Binder designs against a DUF3168 domain-containing protein

Target sequence: MDSVLKDVGAYKNRILSLFINSPEIISLLLNDNLTDDNVENLVYSQIFPYLYVNETQTDQLSYLCIEVEVPRVPTKMIKDMKIIVWAYCHKGIMKYSKKDYLGTRADILADMADQCLTGSDSFGIGRPSLESVTYFFPNDKYYGRQLIYTMPEFKVKSR

Starting binder: SRHRRMVRLFERIVDHGGKDDIAYALRDARAFYEKHKDTADPEDIRQLRRLMARAERLLAEMS

In silico complex, binder last:
């Protein structure tokens, strides 16, 4: 069971890296104010490795939050693992135009996060499979999406 | 560069993360160091070593 917790952190770090290396995500988060040297500053300000909602702040910004869960360990060699992504934006910036896309800023941000996760094999044992997309309504000022992924079944090596 | 960005991401996590965040990032930083120490930009590798040492001290203090 100790190896399960190590895997959680490793997947979070890989997702953080995928997001800050996506020009599309960066453009959505920073509204073109970012230089290449500053993208890491998004981590712990607009990209979080846990669910974060600033209850007292009303900034017109977009956010990505990540969680990794292990809801079941059916055997000591096989685990269920889920990745959860919350993509949400202030309602005042929902109007956004991207070539070949129809949708709000939150819709497009969720789609770009999905492309990062499912368009990469950086996880080693396969690609996350999108299980659900639902509304995420953290408060009156923000609206977004919750994405839940299942990882392919994998083994924790006992040796 | 991708290497410099990885080092800067690690720095951000060390500066802002909790114990578990830092511990996971340090493990990845060590793997990166072993893989790239002889081929990556020497300045990035020096910074990475400083950050790994700082992370180790922080984790020792938190335990």
């Amino acid at each position: 069971m100790d190896s399960v917790l190590k895997d959680v952190g490793a997947y979070k770090n890989r997702i953080l890296s995928l997001f800050i290396n996506s020009p599309e995500i960066i453009s959505l988060l920073l509204n073109d104010n970012l230089t290449d040297d500053n993208v890491e500053n998004l981590v712990y300000s607009q990209i979080f490795p846990y669910l974060y909602v600033n209850e007292t702040q009303t900034d017109q910004l977009s956010y990505l939050c990540i969680e990794v869960e292990v809801p079941r360990v059916p055997t000591k060699m096989i685990k269920d693992m889920k990745i959860i992504v919350w993509a949400y934006c202030h309602k005042g910036i929902m109007k956004y135009s991207k070539k070949d896309y129809l949708g709000t800023r939150a819709d497009i941000l969720a789609d770009m996060a999905d492309q990062c996760l499912t368009g990469s094999d950086s996880f080693g044992i396969g690609r996350p499979s999108l299980e659900s997309v639902t509304y995420f309504f953290p408060n009156d000022k923000y609206y977004g999406r919750q994405l839940i992924y299942t990882m392919p079944e994998f083994k924790v090596k006992s040796r | 560069s991708r290497h410099r960005r990885m080092v800067r991401l690690f720095e951000r996590i060390v500066d802002h993360g909790g114990k578990d965040d830092i511990a996971y990032a340090l493990r990845d930083a060590r793997a990166f160091y072993e893989k790239h120490k002889d081929t990556a930009d020497p300045e990035d590798i020096r910074q990475l070593r400083r950050l790994m040492a700082r992370a180790e001290r922080l984790l020792a203090e938190m335990s």

All structures and effects on binding described here came from computational prediction, not from laboratory measurement.

Design 1. Due to Arg2→Thr + Ala25→Asn, the predicted interaction was severely undermined, and the starting binder remained the working design. Binder Arg2, in helix 1, had only grazed target Asn21, and binder Ala25, in helix 2, had only grazed target Asn13. The altered binder could not be placed reliably on the target, a loss that such faint contacts did not explain.

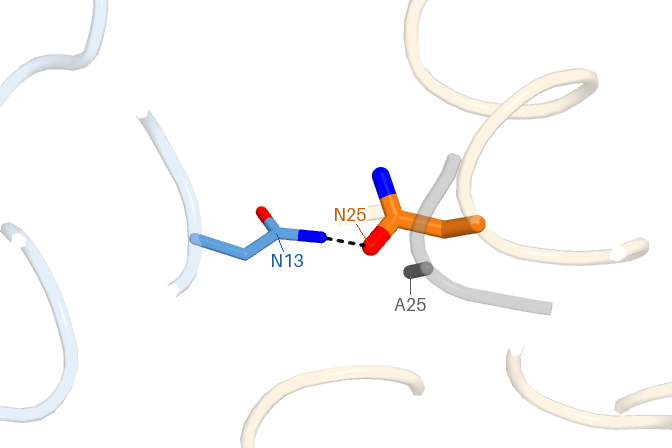
Ala25→Asn beside target Asn13, with the old side chain in gray, the new one in orange and the target in blue. In every panel, a dashed line is a polar contact in that particular model; the description keeps to bonds found in a majority of the models.

Design 2. With Met6→Glu + Asp28→Glu in place, the binder was predicted to outbind the working design. In helix 1, Met6 had made no lasting contact, whereas Glu6 hydrogen-bonded to target Ser17. In helix 2, Glu28 traded the aspartate's hydrogen bond to target Asn13 for packing against target Ala10 and Asn13. The new polar partner, the longer reach of Glu28 or both may have helped. Both swaps were carried forward.

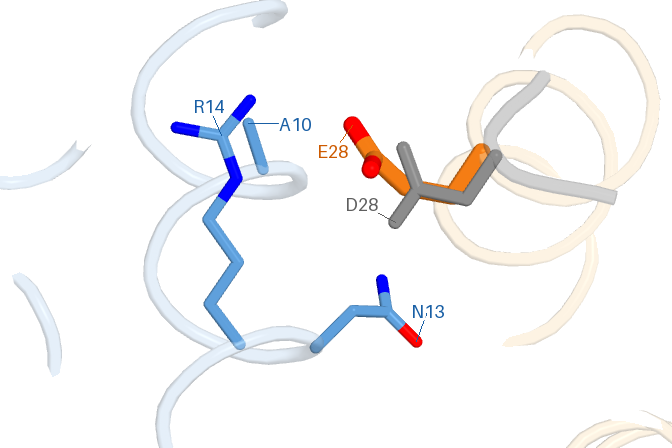
Asp28→Glu with target Ala10, Asn13 and Arg14.

Design 3. Introduced together, Leu9→Ile + Ile13→Tyr + His16→Val + Asp21→Ile gave a badly compromised predicted affinity and were dropped. Binder Leu9 had rested against target Leu16, Ser17, Ile20 and Val43. Binder Ile13 and His16 had packed against target Tyr44, to which binder Asp21 hydrogen-bonded. No dependable complex emerged, and with both patches altered at once, no single swap could be blamed.

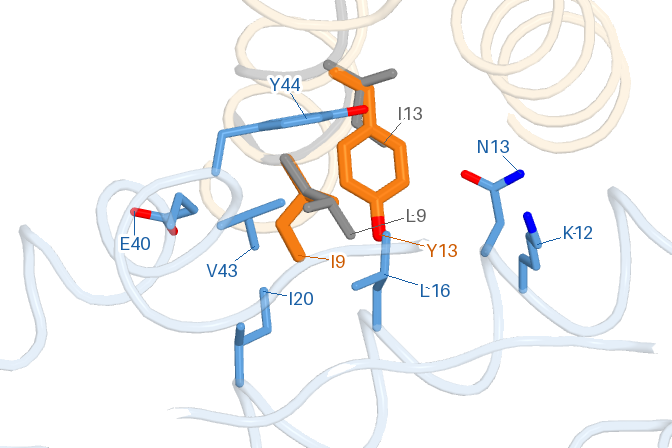
Leu9→Ile + Ile13→Tyr, overlaid on the earlier pose near target Leu16, Ile20, Val43 and Tyr44.

Design 4. The model estimated that Arg5→Gly greatly diminished binding, so the arginine stayed. From helix 1, Arg5 had lain across target Ile20, Val39 and Glu40, hydrogen-bonding to target Asn21 and forming a salt bridge with that glutamate. Glycine has no side chain for these roles and also destabilizes helices, which could explain why no convincing binding mode remained.

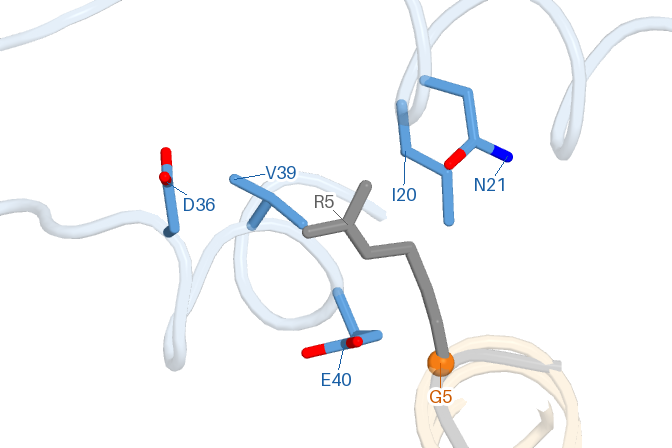
Arg5→Gly, overlaid on the earlier pose near target Ile20, Asn21, Val39 and Glu40.

Design 5. Due to Gly17→Tyr, the modelled interaction was sharply weakened, and the swap was discarded. Binder Gly17 sat in the loop after helix 1 and just brushed target Tyr44. With tyrosine there, the binder's placement became uncertain. The ring may have crowded the target, or the turn may have needed backbone angles that glycine adopts most easily.

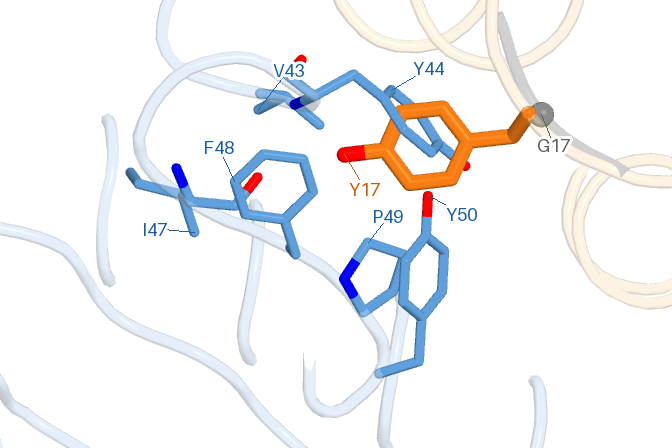
Gly17→Tyr, overlaid on the earlier pose near target Tyr44, Phe48, Pro49 and Tyr50.

Design 6. With Glu6→Asp + Ala25→Arg in place, the binder was predicted to fall far short of the working design, and neither swap was kept. Binder Glu6 had hydrogen-bonded to target Ser17, and binder Ala25 had lightly met target Asn13. No trustworthy pose replaced that arrangement. As in design 1, position 25 had grown, suggesting limited room, although the shorter acid at position 6 could also have mattered.

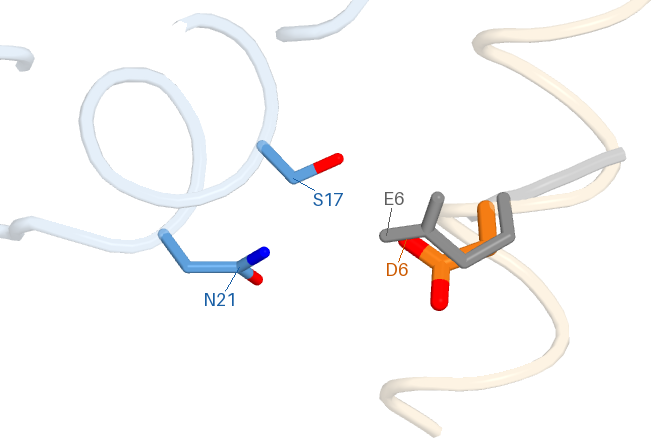
Glu6→Asp with target Ser17 and Asn21.

Design 7. Introduced into the binder, Glu6→Asp + Glu28→Arg gave a much poorer computed affinity and no settled complex, so both glutamates stayed. Aspartate may have been too short to reach target Ser17. Binder Glu28 had packed against target Ala10 and Asn13, and arginine there would bring positive charge near target Arg14. Repulsion was plausible, but the two swaps were not separated.

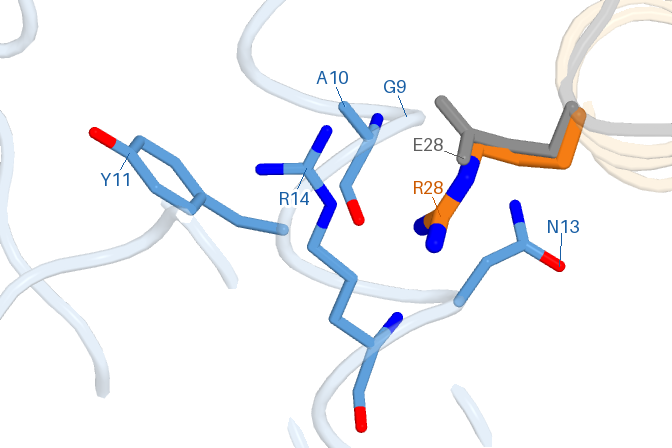
Glu28→Arg, overlaid on the earlier pose near target Ala10, Asn13 and Arg14.

Design 8. The model estimated that Ile13→Phe + Asp21→Ser cut binding steeply, and the pair was rejected. Both original binder residues had engaged target Tyr44, Ile13 by packing and Asp21 by a hydrogen bond. The new contacts could not be established. A rigid phenyl ring may have fitted poorly, while serine, shorter and uncharged, may have missed the tyrosine's hydroxyl.

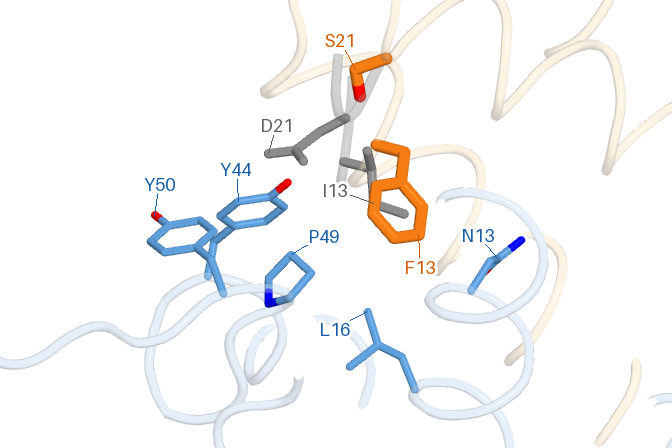
Ile13→Phe + Asp21→Ser with target Asn13, Leu16, Tyr44, Pro49 and Tyr50.

Design 9. Due to Leu9→Val alone, the predicted interaction was heavily undermined, and leucine was retained. Binder Leu9 had reached from helix 1 into the largely hydrophobic patch of target Leu16, Ser17, Ile20 and Val43. The valine version found no clear seat. Valine is also nonpolar, but being shorter and branched close to the backbone, it probably left that patch underfilled.

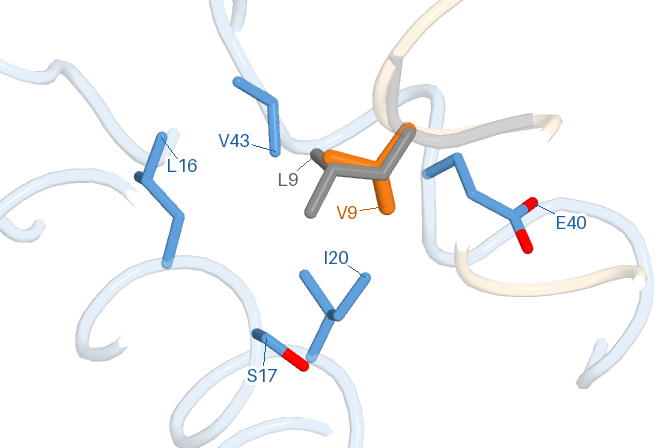
Leu9→Val, overlaid on the earlier pose near target Leu16, Ser17, Ile20 and Val43.

Design 10. With Leu9→Phe in place, the binder was expected to underperform the working design by a wide margin, so leucine again stayed. Its packing against target Leu16, Ile20 and Val43 gave way to an unreliable pose. Since a smaller and a larger hydrophobic residue had both fared badly, the patch seemed to select for shape as well as greasiness.

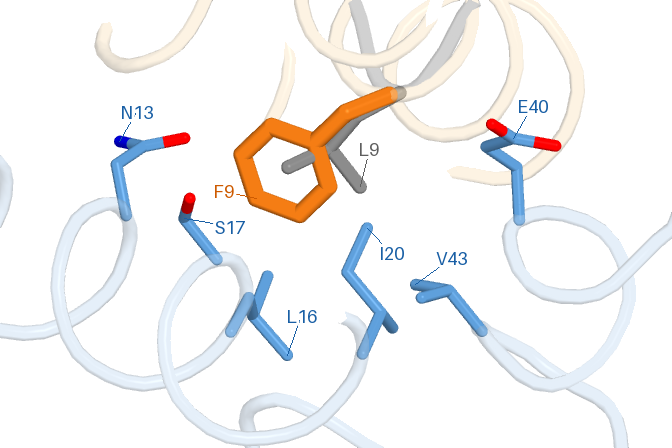
Leu9→Phe, overlaid on the earlier pose near target Leu16, Ser17, Ile20 and Val43.

Design 11. Introduced into helix 2, Tyr24→Lys + Ala25→Val gave a severely compromised predicted affinity and were set aside. Binder Tyr24 had lain against target Gly9, with binder Ala25 at the edge of target Asn13. Afterwards the binder had no well-defined position. This again suggested crowding at position 25, though replacing the neighbouring ring with a positive charge was another possible cause.

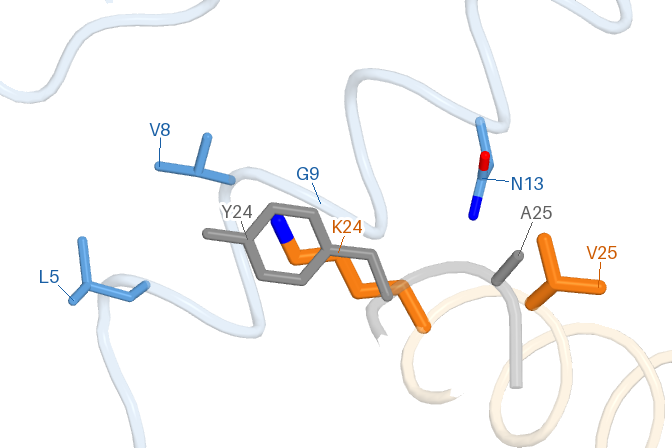
Tyr24→Lys + Ala25→Val with target Leu5, Val8, Gly9 and Asn13.

Design 12. The model estimated that Leu9→Glu + Tyr24→Phe drastically diminished binding, with no credible complex, and neither was adopted. Phenylalanine preserved the ring that had covered target Gly9. Glutamate, however, put a charge where leucine had met target Leu16, Ile20 and Val43. Burying an unpaired carboxylate is costly, which made this the likelier cause, though an unproven one.

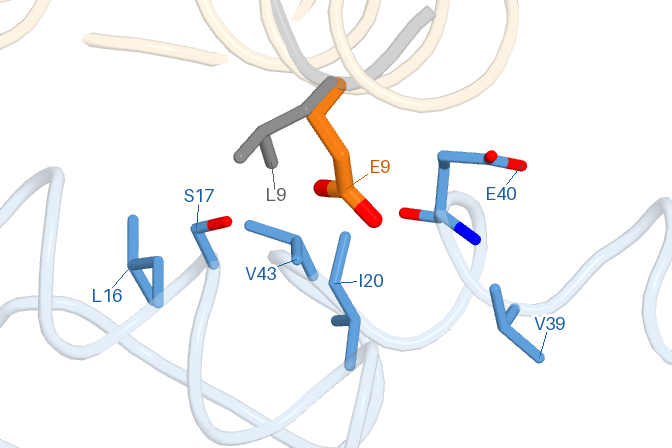
Leu9→Glu, overlaid on the earlier pose near target Leu16, Ile20, Glu40 and Val43.

Design 13. Due to Arg8→Tyr + Arg12→Leu + Arg27→Leu + Glu28→Lys, the computed interaction was greatly weakened, and the working design stood. Binder Arg8 had leaned on target Glu40. Binder Arg12 had hydrogen-bonded to the backbone of target Asn41 and Val43, and binder Arg27 to that of target Lys6. Leucine side chains cannot make such bonds, and Lys28 reversed the binder's charge beside target Ala10 and Asn13. Any of these changes might explain the lack of a reliable pose.

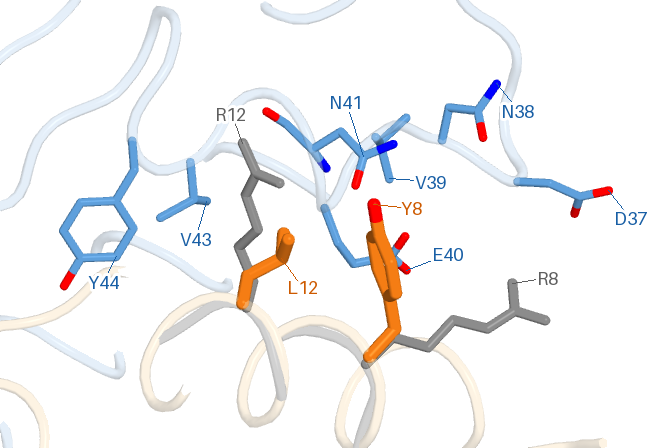
Arg8→Tyr + Arg12→Leu, overlaid on the earlier pose near target Glu40, Asn41 and Val43.

Design 14. With Tyr24→Asp in place, the binder was predicted to outbind the working design, and the swap was kept. Binder Asp24 packed against target Gly9 as the tyrosine had, so that contact needed no ring. Elsewhere, binder Arg5 stopped packing against target Glu40 and gained a hydrogen bond to the backbone of target Asp36. A smaller residue may have let helix 2 settle more comfortably, but the contacts did not clearly explain the gain.

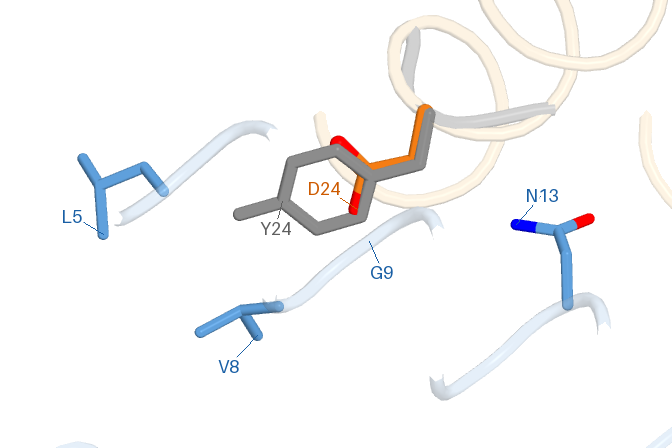
Tyr24→Asp with target Leu5, Val8, Gly9 and Asn13.

Design 15. Introduced into the binder, Asp21→Glu + Asp24→Gly gave an improved predicted affinity and entered the working design. The longer binder Glu21 kept the hydrogen bond to target Tyr44 and also reached target Pro49, while binder Gly24 only skimmed target Lys6, Gly9 and Ala10. Binder Glu6 gained a hydrogen bond to target Asn21, and binder Glu28 gained packing against target Arg14. Binder Arg27 exchanged packing against target Lys6 for a salt bridge with target Asp7, and binder Ile13 lost its packing against target Tyr44. Such scattered changes suggested a small reseating of the binder, attributable to neither swap alone.

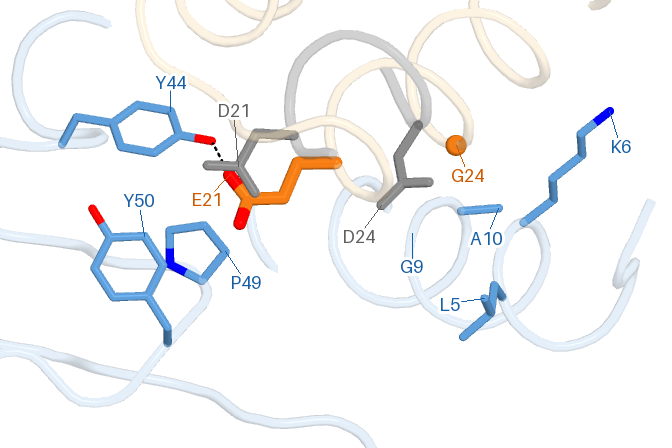
Asp21→Glu + Asp24→Gly with target Lys6, Gly9, Ala10, Tyr44 and Pro49.

Design 16. The model estimated that Arg2→Gln + Glu6→Ser left binding essentially unchanged, and the pair was not carried forward. Binder Arg2 had rested on target Asn21, and binder Glu6 had hydrogen-bonded to target Ser17 and Asn21. Neither replacement held a persistent contact. These polar contacts therefore seemed to add little, perhaps because water could satisfy the same groups.

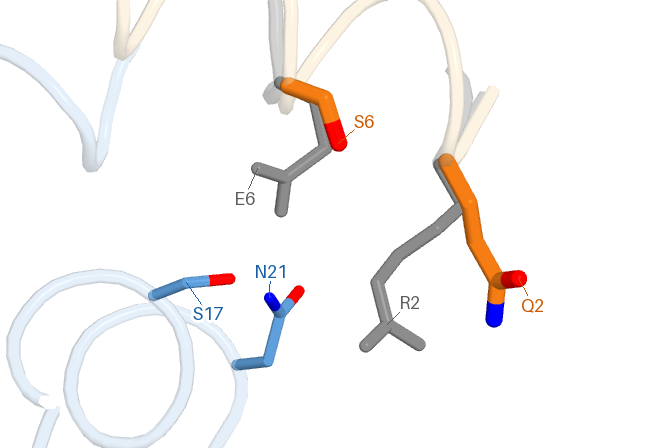
Arg2→Gln + Glu6→Ser with target Ser17 and Asn21.

Design 17. Due to Asp20→Trp + Arg27→Tyr + His36→Tyr + Gln47→Leu, the predicted interaction was reinforced, and all were retained. In helix 2, Asp20 had scarcely reached target Leu5 and Gly9, whereas Trp20 spread its broad ring over target Ser3, Leu5 and Lys6. Binder Tyr27 gave up the salt bridge to target Asp7 and lay against target Lys6. Binder positions 36, in helix 2, and 47, in helix 3, had no consistent target contact before or after. Added aromatic packing was the likeliest explanation, although no swap was tested separately.

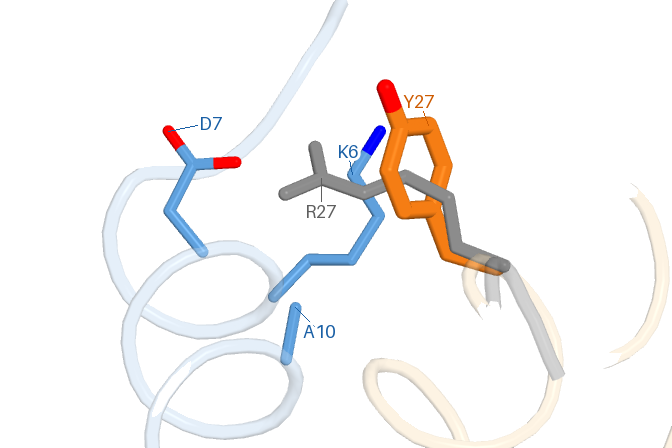
Arg27→Tyr with target Lys6, Asp7 and Ala10.

Design 18. With Arg2→Phe + Leu9→Glu + Arg12→Thr + Glu28→Arg in place, the binder was predicted to trail the working design badly, and the set was dropped. Binder Arg2 had hydrogen-bonded to target Asn21, binder Leu9 had filled the hydrophobic patch, and binder Arg12 had held the backbone of target Asn41 and Val43. Binder Glu28 had by now formed a salt bridge with target Arg14. No dependable pose survived, possibly through a mix of buried charge, lost hydrogen bonds and repulsion.

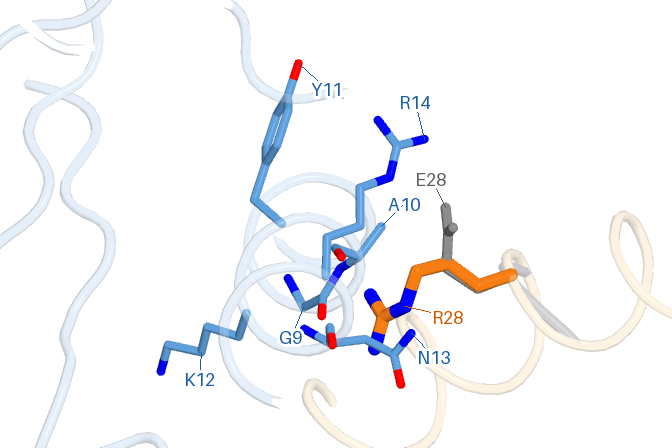
Glu28→Arg, overlaid on the earlier pose near target Ala10, Asn13 and Arg14.

Design 19. Introduced into helix 1, Ile13→Thr gave a far lower predicted affinity and an uncertain placement, so isoleucine stayed. Binder Ile13 had made only glancing contact with target Asn13, Leu16 and Tyr44, too little to explain the loss. It may have sheltered the neighbouring hydrophobic patch or supported the binder's fold in a way that the smaller, polar threonine could not.

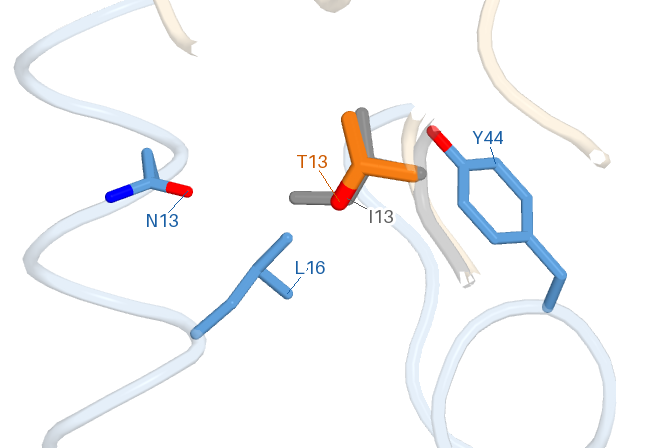
Ile13→Thr, overlaid on the earlier pose near target Asn13, Leu16 and Tyr44.

Design 17 was the best overall, with a confidently modelled interface and far better predicted binding than the starting binder. Its net changes were Met6→Glu + Asp20→Trp + Asp21→Glu + Tyr24→Gly + Arg27→Tyr + Asp28→Glu + His36→Tyr + Gln47→Leu.

Final binder: SRHRREVRLFERIVDHGGKWEIAGALYEARAFYEKYKDTADPEDIRLLRRLMARAERLLAEMS

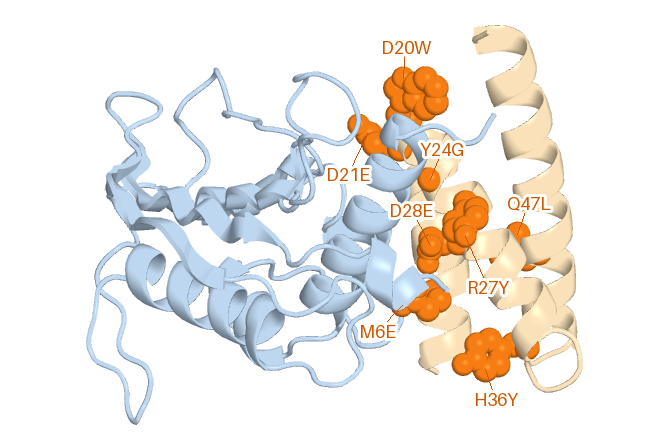
The whole final complex, with the target in pale blue, the binder in pale orange and side chains that differ from the start as orange spheres.

On binder helix 1, the predictions favored leucine at position 9, fitted against target Leu16, Ile20 and Val43, and arginine at position 5, spanning target Ile20, Asn21 and Val39. Single swaps supported both choices, along with binder Ile13 and the loop's Gly17. Binder Arg8 against target Glu40, Arg12 bonded to the target backbone and His16 against target Tyr44 also formed part of the interface, but were changed only in combinations. The contacts at binder positions 2 and 6 appeared dispensable.

On helix 2, the predictions favored a small residue at position 24, opposite target Gly9. Combined swaps also pointed to aromatic rings at binder positions 20 and 27 around target Lys6, glutamate at 21 for target Tyr44 and Pro49, and glutamate at 28 for target Arg14. The predictions weighed most clearly against resizing binder Leu9, stripping the side chain from Arg5, making Ile13 polar or adding bulk at Gly17. Less directly, they discouraged an acid at binder position 9, a ring at 13, anything larger than alanine at 25 and a positive charge at 28.